Mutations in a minibinder against Rhodocyclales DnaJ

The target is the molecular chaperone DnaJ from Rhodocyclales.

Target sequence: MSAQADTLERATCDECGDDFTRTAGEDWKRLCLPCWKASPAAKKSAPDRLAQLTAELAEARAEAARLRLRVLALELADAPPAIPPDMLRRLVRLCHPDRHGQSEAANQATAWLLAQRNRMENRE

Starting binder sequence: SEERLLEIIKFILMNIFKYAKEEGKSPEEAFELLKEIFPGYSESSLRALWDKFRDEIEEFIKNN

Computed backbone of the complex, before any changes:
Amino acid sequence: MSAQADTLERATCDECGDDFTRTAGEDWKRLCLPCWKASPAAKKSAPDRLAQLTAELAEARAEAARLRLRVLALELADAPPAIPPDMLRRLVRLCHPDRHGQSEAANQATAWLLAQRNRMENRE
Amino acid sequence: SEERLLEIIKFILMNIFKYAKEEGKSPEEAFELLKEIFPGYSESSLRALWDKFRDEIEEFIKNN
Repeated sequence: MSAQADTLERATCDECGDDFTRTAGEDWKRLCLPCWKASPAAKKSAPDRLAQLTAELAEARAEAARLRLRVLALELADAPPAIPPDMLRRLVRLCHPDRHGQSEAANQATAWLLAQRNRMENRE
Repeated sequence: SEERLLEIIKFILMNIFKYAKEEGKSPEEAFELLKEIFPGYSESSLRALWDKFRDEIEEFIKNN
């Protein structure tokens, strides 16, 4: 023998029953190479796990953003902002229905802004 | 309702950013104006509003 050789042994594949060769002491190798490649363990890969975790992270971030907006909307409904009076006047001009074809969105925004003005005047 | 209030705020934001663009202001400058309008609110809350409505605001500005 011209080279050091690992001791080889023959084993029987648990899946197909064919003989295969493994290094002695590798008792954990129970499958021949073709059956190992087809197994669920070999098909799992780091890219698949990364893709799954990335999707889960994106979903969690989206849910967090929705919750932050819901909290903000509830806070606005409970304690509307103290908009500076000069900014409030500018907003009423910018949102006025005359500039927006009498749209319902413009009507609702203007009404909301004027309600904020009245609230702030009463609390002075 | 919360949904109606958010729609109202969205329309106000649309007009703030449209006005800022007409004055030649950058999106960052428009966001600073938003902080002046809503002084009791954290930057993260205001950023969440912008992130939620960004696409709709940009579409509004393009069409108006």

All structures and binding outcomes described here are computer predictions, not measurements.

Round 1 makes I37M in the binder's second helix, where Ile37 rests against target Met87 and Leu91. Computed binding is essentially unchanged, and the starting design remains the baseline. Met37 keeps only the contact with Leu91, which suggests some latitude in how this hydrophobic patch is covered.

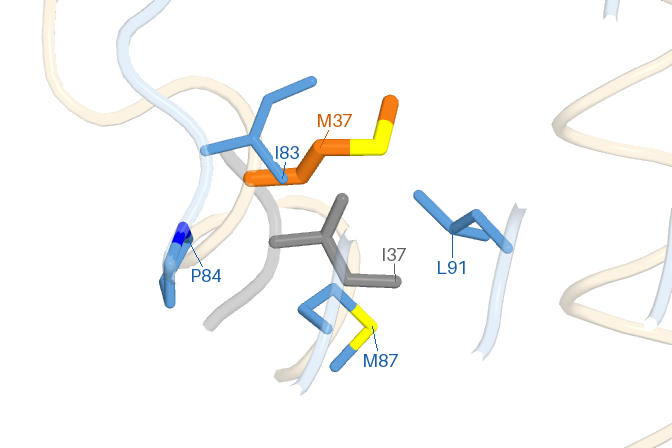
I37M beside target Met87 and Leu91, with the old side chain gray, the new one orange and target residues blue. In every panel, a dashed line is a polar contact in that particular model; some don't hold up in repeat predictions, and the text doesn't count them.

Round 2 combines I8H+Y19F+S45W. In the binder's first helix, Ile8 lies against target Gln108, Ala109 and Trp112, and Tyr19 against target Leu94; Ser45, in the third helix, grazes target Leu72. Computed binding holds level, so the mutations are not kept. His8 and Phe19 retain the old partners, while Trp45 meets target Leu72 and Leu76 and hydrogen-bonds to Glu75. Losses elsewhere may offset this, as binder Glu2 gives up its salt bridge to target Arg70 and binder Leu49 leaves Leu72.

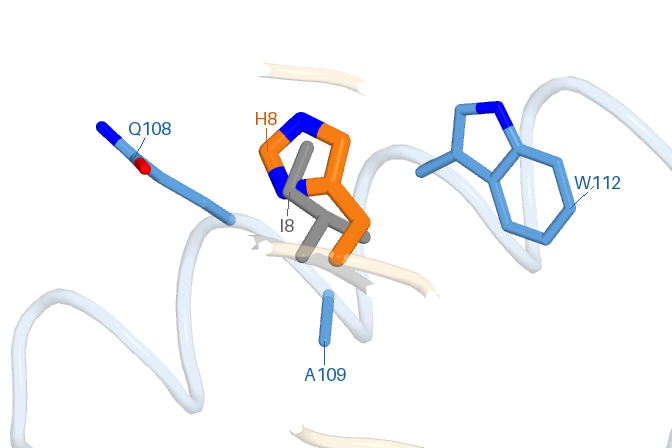
I8H with target Gln108, Ala109 and Trp112.

Round 3 places E2F+L6A+I12V in the first helix. Glu2 pairs with target Arg70 and touches Ala73 and Leu74, Leu6 touches target Ala73, and Ile12 sits against target Leu91, Trp112 and Leu113. Computed binding goes down. Phe2 retains only Leu74, Ala6 meets target Leu69, and Val12 scarcely reaches the target. Shortening two aliphatic side chains plausibly loosens the packing, although no single mutation can be blamed.

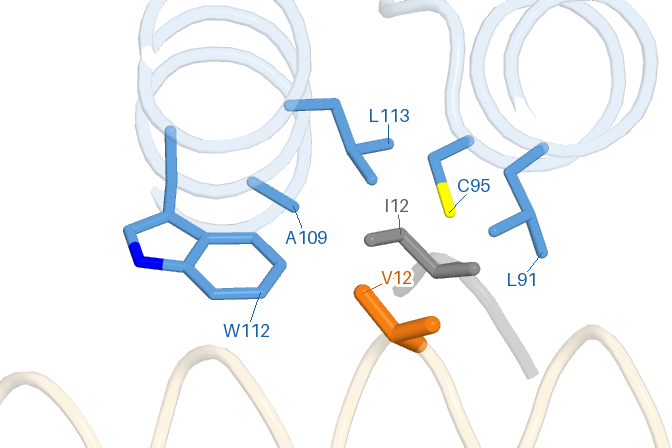
I12V among target Leu91, Cys95, Ala109, Trp112 and Leu113.

Round 4 tests E2P+I37T+R47Q. Binder Glu2 contacts target Arg70, Ala73 and Leu74, Ile37 covers target Met87 and Leu91, and Arg47, in the third helix, has no stable partner on the target. Computed binding goes up, and this variant becomes the baseline. Pro2 only brushes Ala73 and Leu74, Thr37 keeps Met87, and Gln47 remains unengaged. These contacts do not explain the gain. Proline is often well suited to the start of a helix, but its contribution is not isolated here.

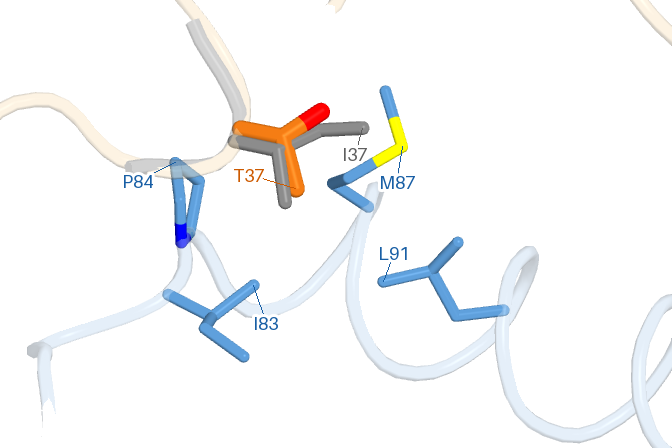
I37T near target Ile83, Pro84, Met87 and Leu91.

Round 5 makes I12L, changing the branching of the side chain that faces target Leu91, Trp112 and Leu113. With computed binding about the same, the baseline stands. Leu12 holds Trp112 and Leu113 but releases Leu91, and binder Ile9 loses Trp112. The site appears to accept another aliphatic residue of equal size.

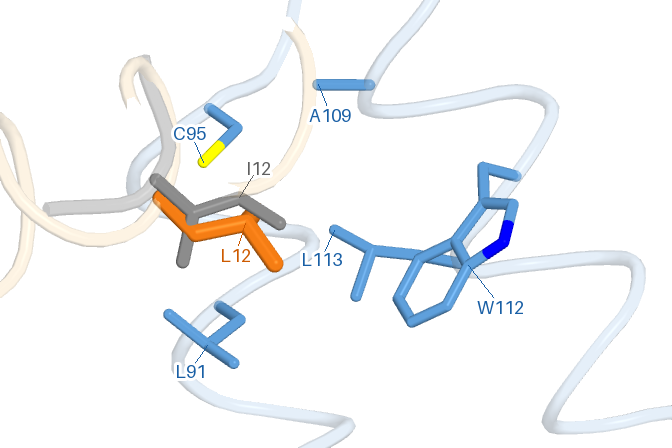
I12L with target Leu91, Trp112 and Leu113.

Round 6 introduces F60T in the third helix, where Phe60 makes only glancing contact with target His100. Computed binding goes down. Thr60 has no persistent target contact, and binder Leu33 separates from target Met87. The ring may help hold the binder's own helices in place, a role that a small, polar threonine would fill poorly.

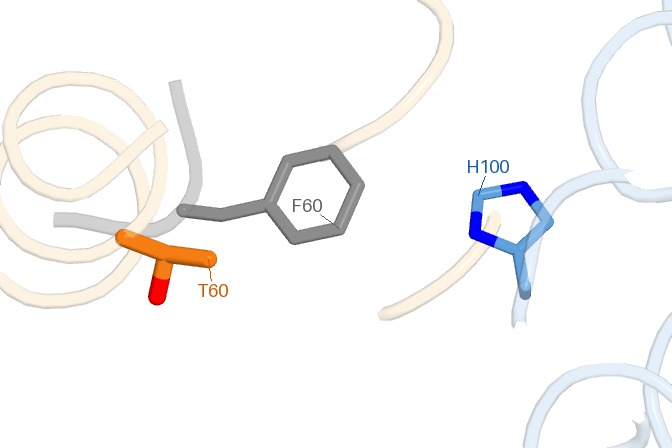
F60T and target His100.

Round 7 makes A48R, also in the third helix, where Ala48 is just within reach of target Arg68 and Leu69. Here computed binding goes up, and the mutation joins the baseline. Arg48 lies along target Leu72 and forms a salt bridge with Glu75. The binder's loop also gains contacts: Phe38 with target Trp112, Pro39 with target Ala82, and a backbone hydrogen bond from Gly40 to target Pro81. Arginine probably suits the site because its long stem can cover a leucine while its charged tip reaches a carboxylate.

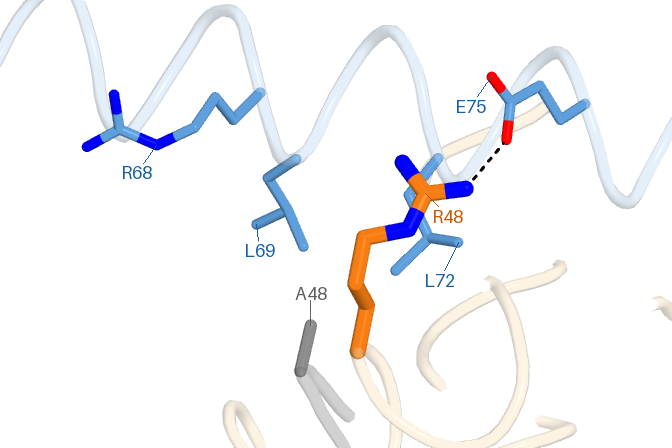
A48R with target Arg68, Leu69, Leu72 and Glu75.

Round 8 combines L5F+P39V+S45D. Leu5, in the first helix, contacts target Leu76, Ala77 and Trp112; loop residue Pro39 contacts target Ala82 and Pro84; and Ser45 skims target Leu72, Glu75 and Leu76. Computed binding hardly moves, and the baseline is retained. Phe5 adds target Ala73, Val39 adds a backbone hydrogen bond to Ala82, and Asp45 settles against Leu72 and Leu76. Binder Gly40 loses its hydrogen bond, however, so gains and losses may roughly cancel.

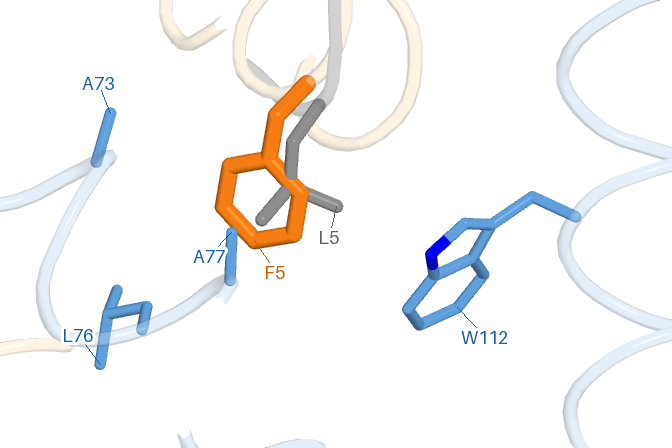
L5F beside target Ala73, Leu76, Ala77 and Trp112.

Round 9 tests R48L, replacing the arginine that engages target Leu72 and Glu75. Computed binding goes down. Leu48 turns to target Ala65, Arg68 and Leu69, and both the salt bridge and the loop contacts acquired in round 7 disappear. This reversal supports the inference that arginine's reach and charge help seat the binder in a way that hydrophobicity alone does not.

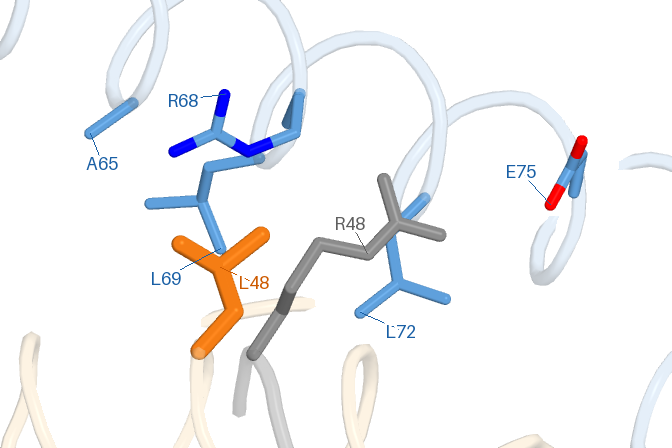
R48L with target Ala65, Arg68, Leu69, Leu72 and Glu75.

Round 10 makes L6F in the first helix, where Leu6 now lies against target Leu69 and Ala73. Computed binding goes down sharply. Phe6 keeps both partners and adds target Leu72, so the contacts alone do not account for the loss. One possibility is that a rigid ring is too bulky for close packing against the target helix.

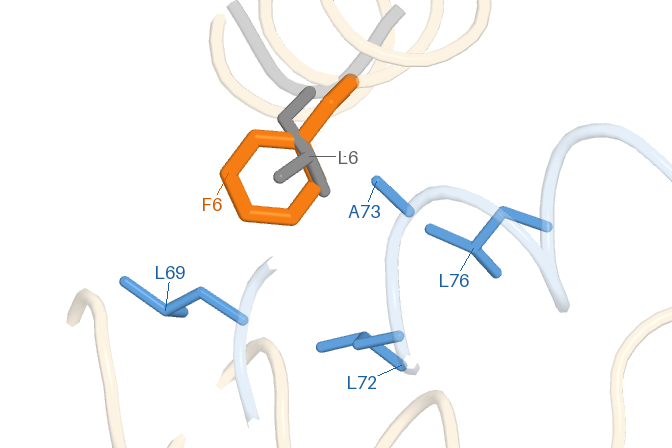
L6F facing target Leu69, Leu72, Ala73 and Leu76.

Round 11 introduces F60Y at the phenylalanine that grazes target His100. No appreciable change in computed binding follows, and Phe60 stays. Tyr60 touches His100 just as lightly. Taken with round 6, this suggests that a large aromatic side chain matters here, perhaps for the binder's fold.

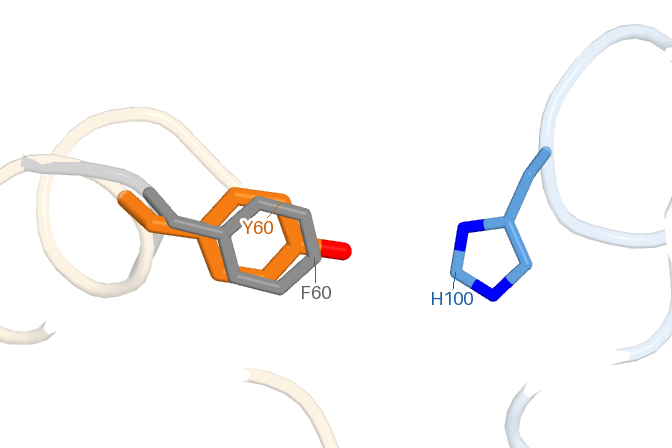
F60Y and target His100.

Round 12 makes L49E in the third helix, where Leu49 nestles against target Leu72 and Leu76. Computed binding goes down by a wide margin. Glu49 leaves both leucines for a salt bridge with target Arg68, and distant contacts rearrange, with binder Leu33 losing target Met87 and binder Phe38 losing target Ile83. A carboxylate is costly to bury against leucines, and the new ion pair apparently cannot compensate.

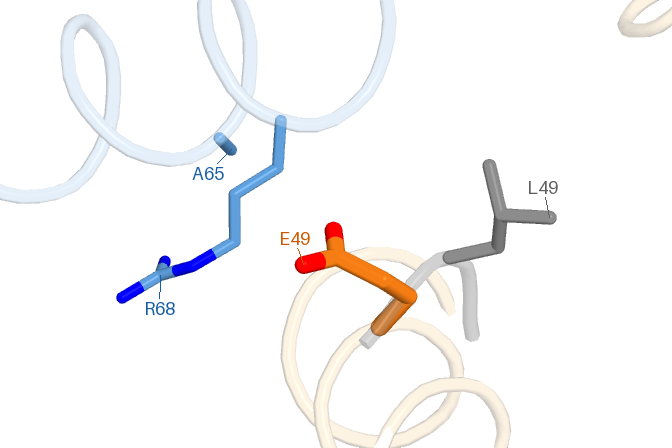
L49E with target Ala65 and Arg68, the old binder superimposed on the new pose.

Round 13 tests N15F in the first helix. Asn15 contacts target Leu94 and Cys95 and hydrogen-bonds to His100. With this mutation, computed binding goes down. Phe15 touches the same residues but cannot make the hydrogen bond, while binder Tyr19 and Leu33 lose target Leu94 and Met87, respectively. The small amide probably supplies a polar interaction without crowding its neighbors.

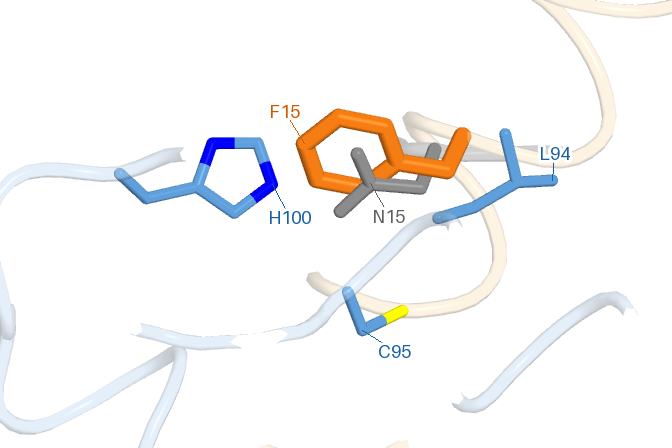
N15F beside target Leu94, Cys95 and His100.

Round 14 makes I8N at the isoleucine lying against target Gln108, Ala109 and Trp112. Computed binding stays about where it was, as does the baseline. Asn8 preserves those contacts and adds a hydrogen bond to the backbone of Ala109. Like histidine in round 2, it suggests that this position need not be hydrophobic.

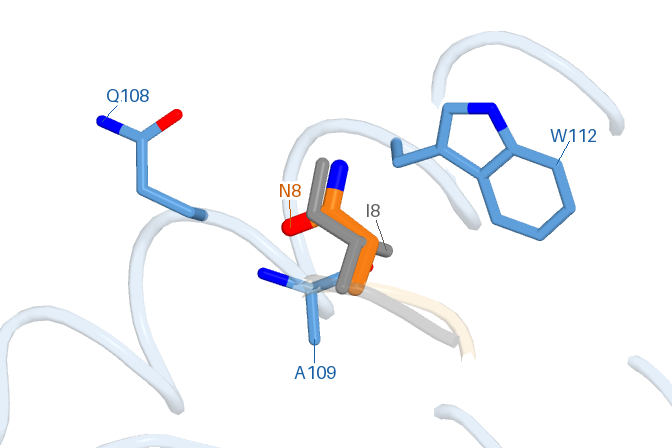
I8N with target Gln108, Ala109 and Trp112.

Round 15 spreads E3S+T37E+L49Y over the three helices. In the baseline, Glu3 forms a salt bridge with target Arg70, Thr37 contacts target Met87 and Leu91, and Leu49 contacts target Leu72 and Leu76. Computed binding goes down steeply. The variant cannot be placed reliably on the target, so its contacts are unknown. A lost ion pair, a charge beside a hydrophobic patch and extra bulk at position 49 could each contribute.

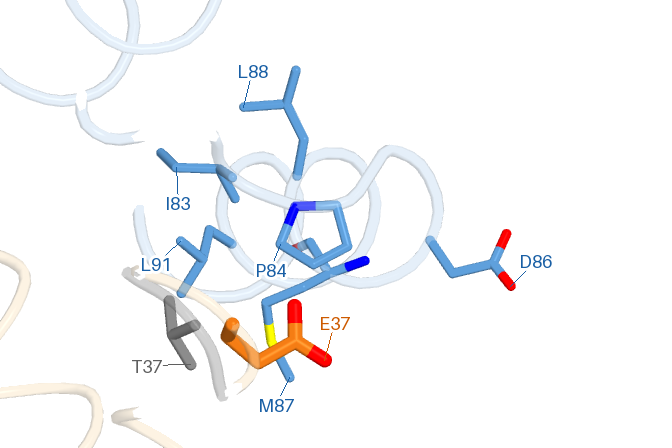
T37E near target Asp86, Met87 and Leu91, with the variant superimposed on the earlier design's pose.

Round 16 combines F11L+L33F+R48N. Phe11, in the first helix, sits among target Cys95, His100, Ala105, Ala106 and Ala109; Leu33, in the second, touches target Met87; and Arg48 engages target Leu72 and Glu75. Computed binding goes far down, and no dependable arrangement of the complex emerges. Asparagine cannot preserve the salt bridge, and leucine may underfill the phenylalanine's site, but the effects cannot be separated.

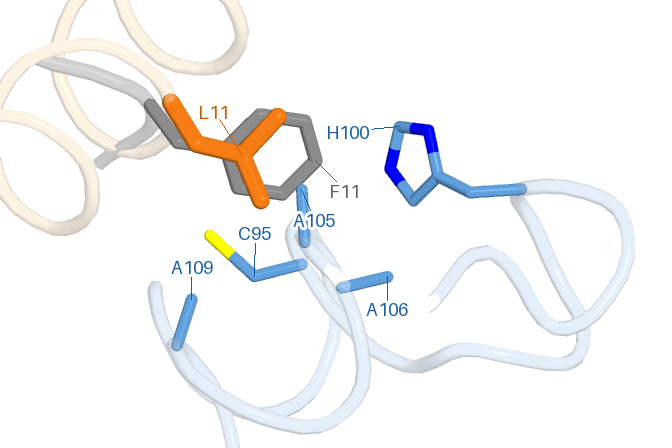
F11L among target Cys95, His100, Ala105, Ala106 and Ala109.

Round 17 tests L6M+L33E+E36D. Leu6 contacts target Leu69 and Ala73, Leu33 contacts target Met87, and Glu36, in the second helix, brushes target Pro84. Computed binding goes down markedly. Met6 adds target Leu72, Glu33 loses steady contact, and Asp36 remains peripheral. The binder's loop also loses contacts with target Ala79, Pro81 and Trp112. Charge at position 33 is a plausible cause, although Met6 reaches the same extra leucine as Phe6 in round 10 and may share responsibility.

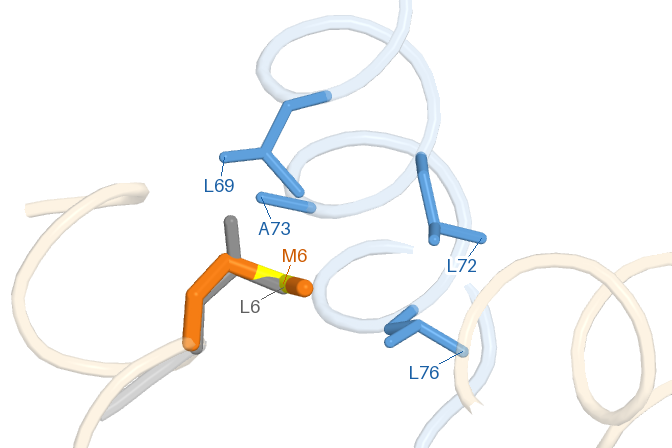
L6M facing target Leu69, Leu72, Ala73 and Leu76.

Round 18 makes P2I+F11V+R48I. Pro2 rests on target Ala73 and Leu74, Phe11 spans the site formed by target Cys95, His100 and nearby alanines, and Arg48 meets target Leu72 and Glu75. Again computed binding goes down sharply. Ile2 keeps the proline's partners, but Val11 retains only target Ala105 and Ala109, and Ile48 shifts to target Arg68 and Leu69. An underfilled site at position 11 and the missing salt bridge at 48 are both likely contributors.

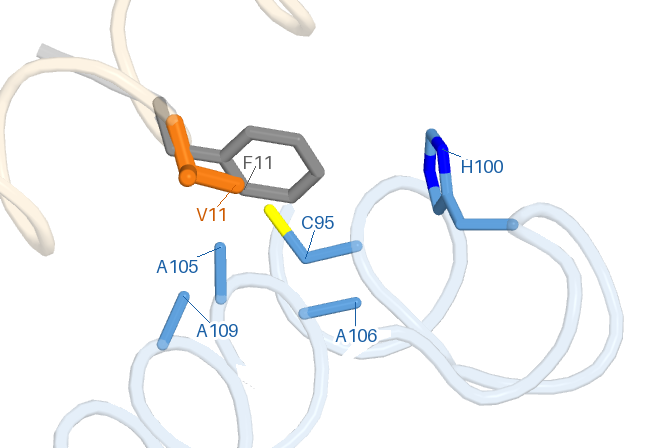
F11V with target Cys95, His100, Ala105, Ala106 and Ala109.

Round 19 combines P2L+L6F+Y41N. Pro2 touches target Ala73 and Leu74, Leu6 touches target Leu69 and Ala73, and loop residue Tyr41 covers target Leu76, Ala79 and Pro81. Computed binding goes down a long way. Leu2 adds target Arg70 and Phe6 keeps the old partners, but Asn41 only skims Leu76, and binder Phe38 loses target Ile83 and Trp112. Removing the tyrosine ring may loosen the loop, though L6F alone already produces a large loss.

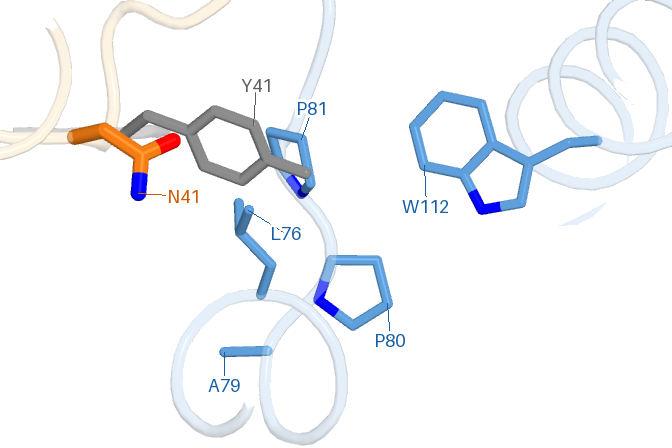
Y41N near target Leu76, Ala79, Pro80, Pro81 and Trp112.

The best design overall is the round 7 baseline, E2P+I37T+R47Q+A48R. Its interface is predicted with confidence, and its computed binding is far above that of the starting design.

Final binder sequence: SPERLLEIIKFILMNIFKYAKEEGKSPEEAFELLKETFPGYSESSLQRLWDKFRDEIEEFIKNN

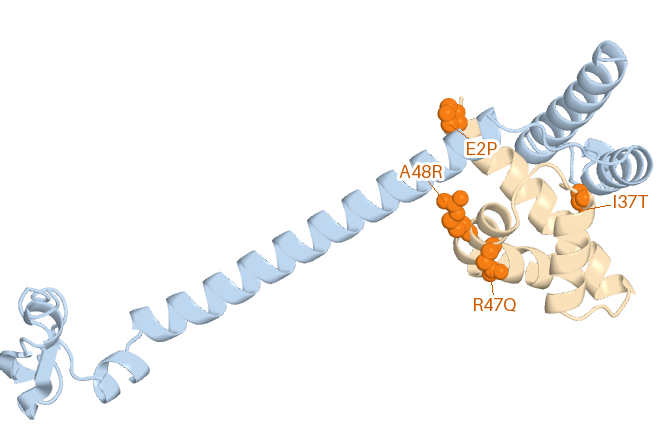
The final complex, with the target pale blue, the binder pale orange and the side chains that differ from the start as orange spheres.

The predictions favor a largely hydrophobic interface with a few well-placed polar groups. The binder's first helix carries much of it, with leucine at 6 against target Leu69 and Ala73, a full-sized aliphatic residue at 12 against target Trp112 and Leu113, and asparagine at 15 bonded to target His100. Phenylalanine at 11 also appears important, although it is replaced only alongside other mutations. In the third helix, the favored residues are arginine at 48, paired with target Glu75, leucine at 49 against target Leu72 and Leu76, and an aromatic residue at 60 that may support the fold. Binder Leu33 and Thr37 cover target Met87, while the loop from Phe38 to Tyr41 follows the target around Pro81.

Binder position 8 accepts polar side chains, and positions 5, 19, 39 and 45 tolerate the combinations tested. The predictions argue against phenylalanine at 6 or 15, a carboxylate at 49, threonine at 60 and removal of Arg48. Less directly, they disfavor acidic residues at 33 and 37 and smaller side chains at 11, 12 and 41.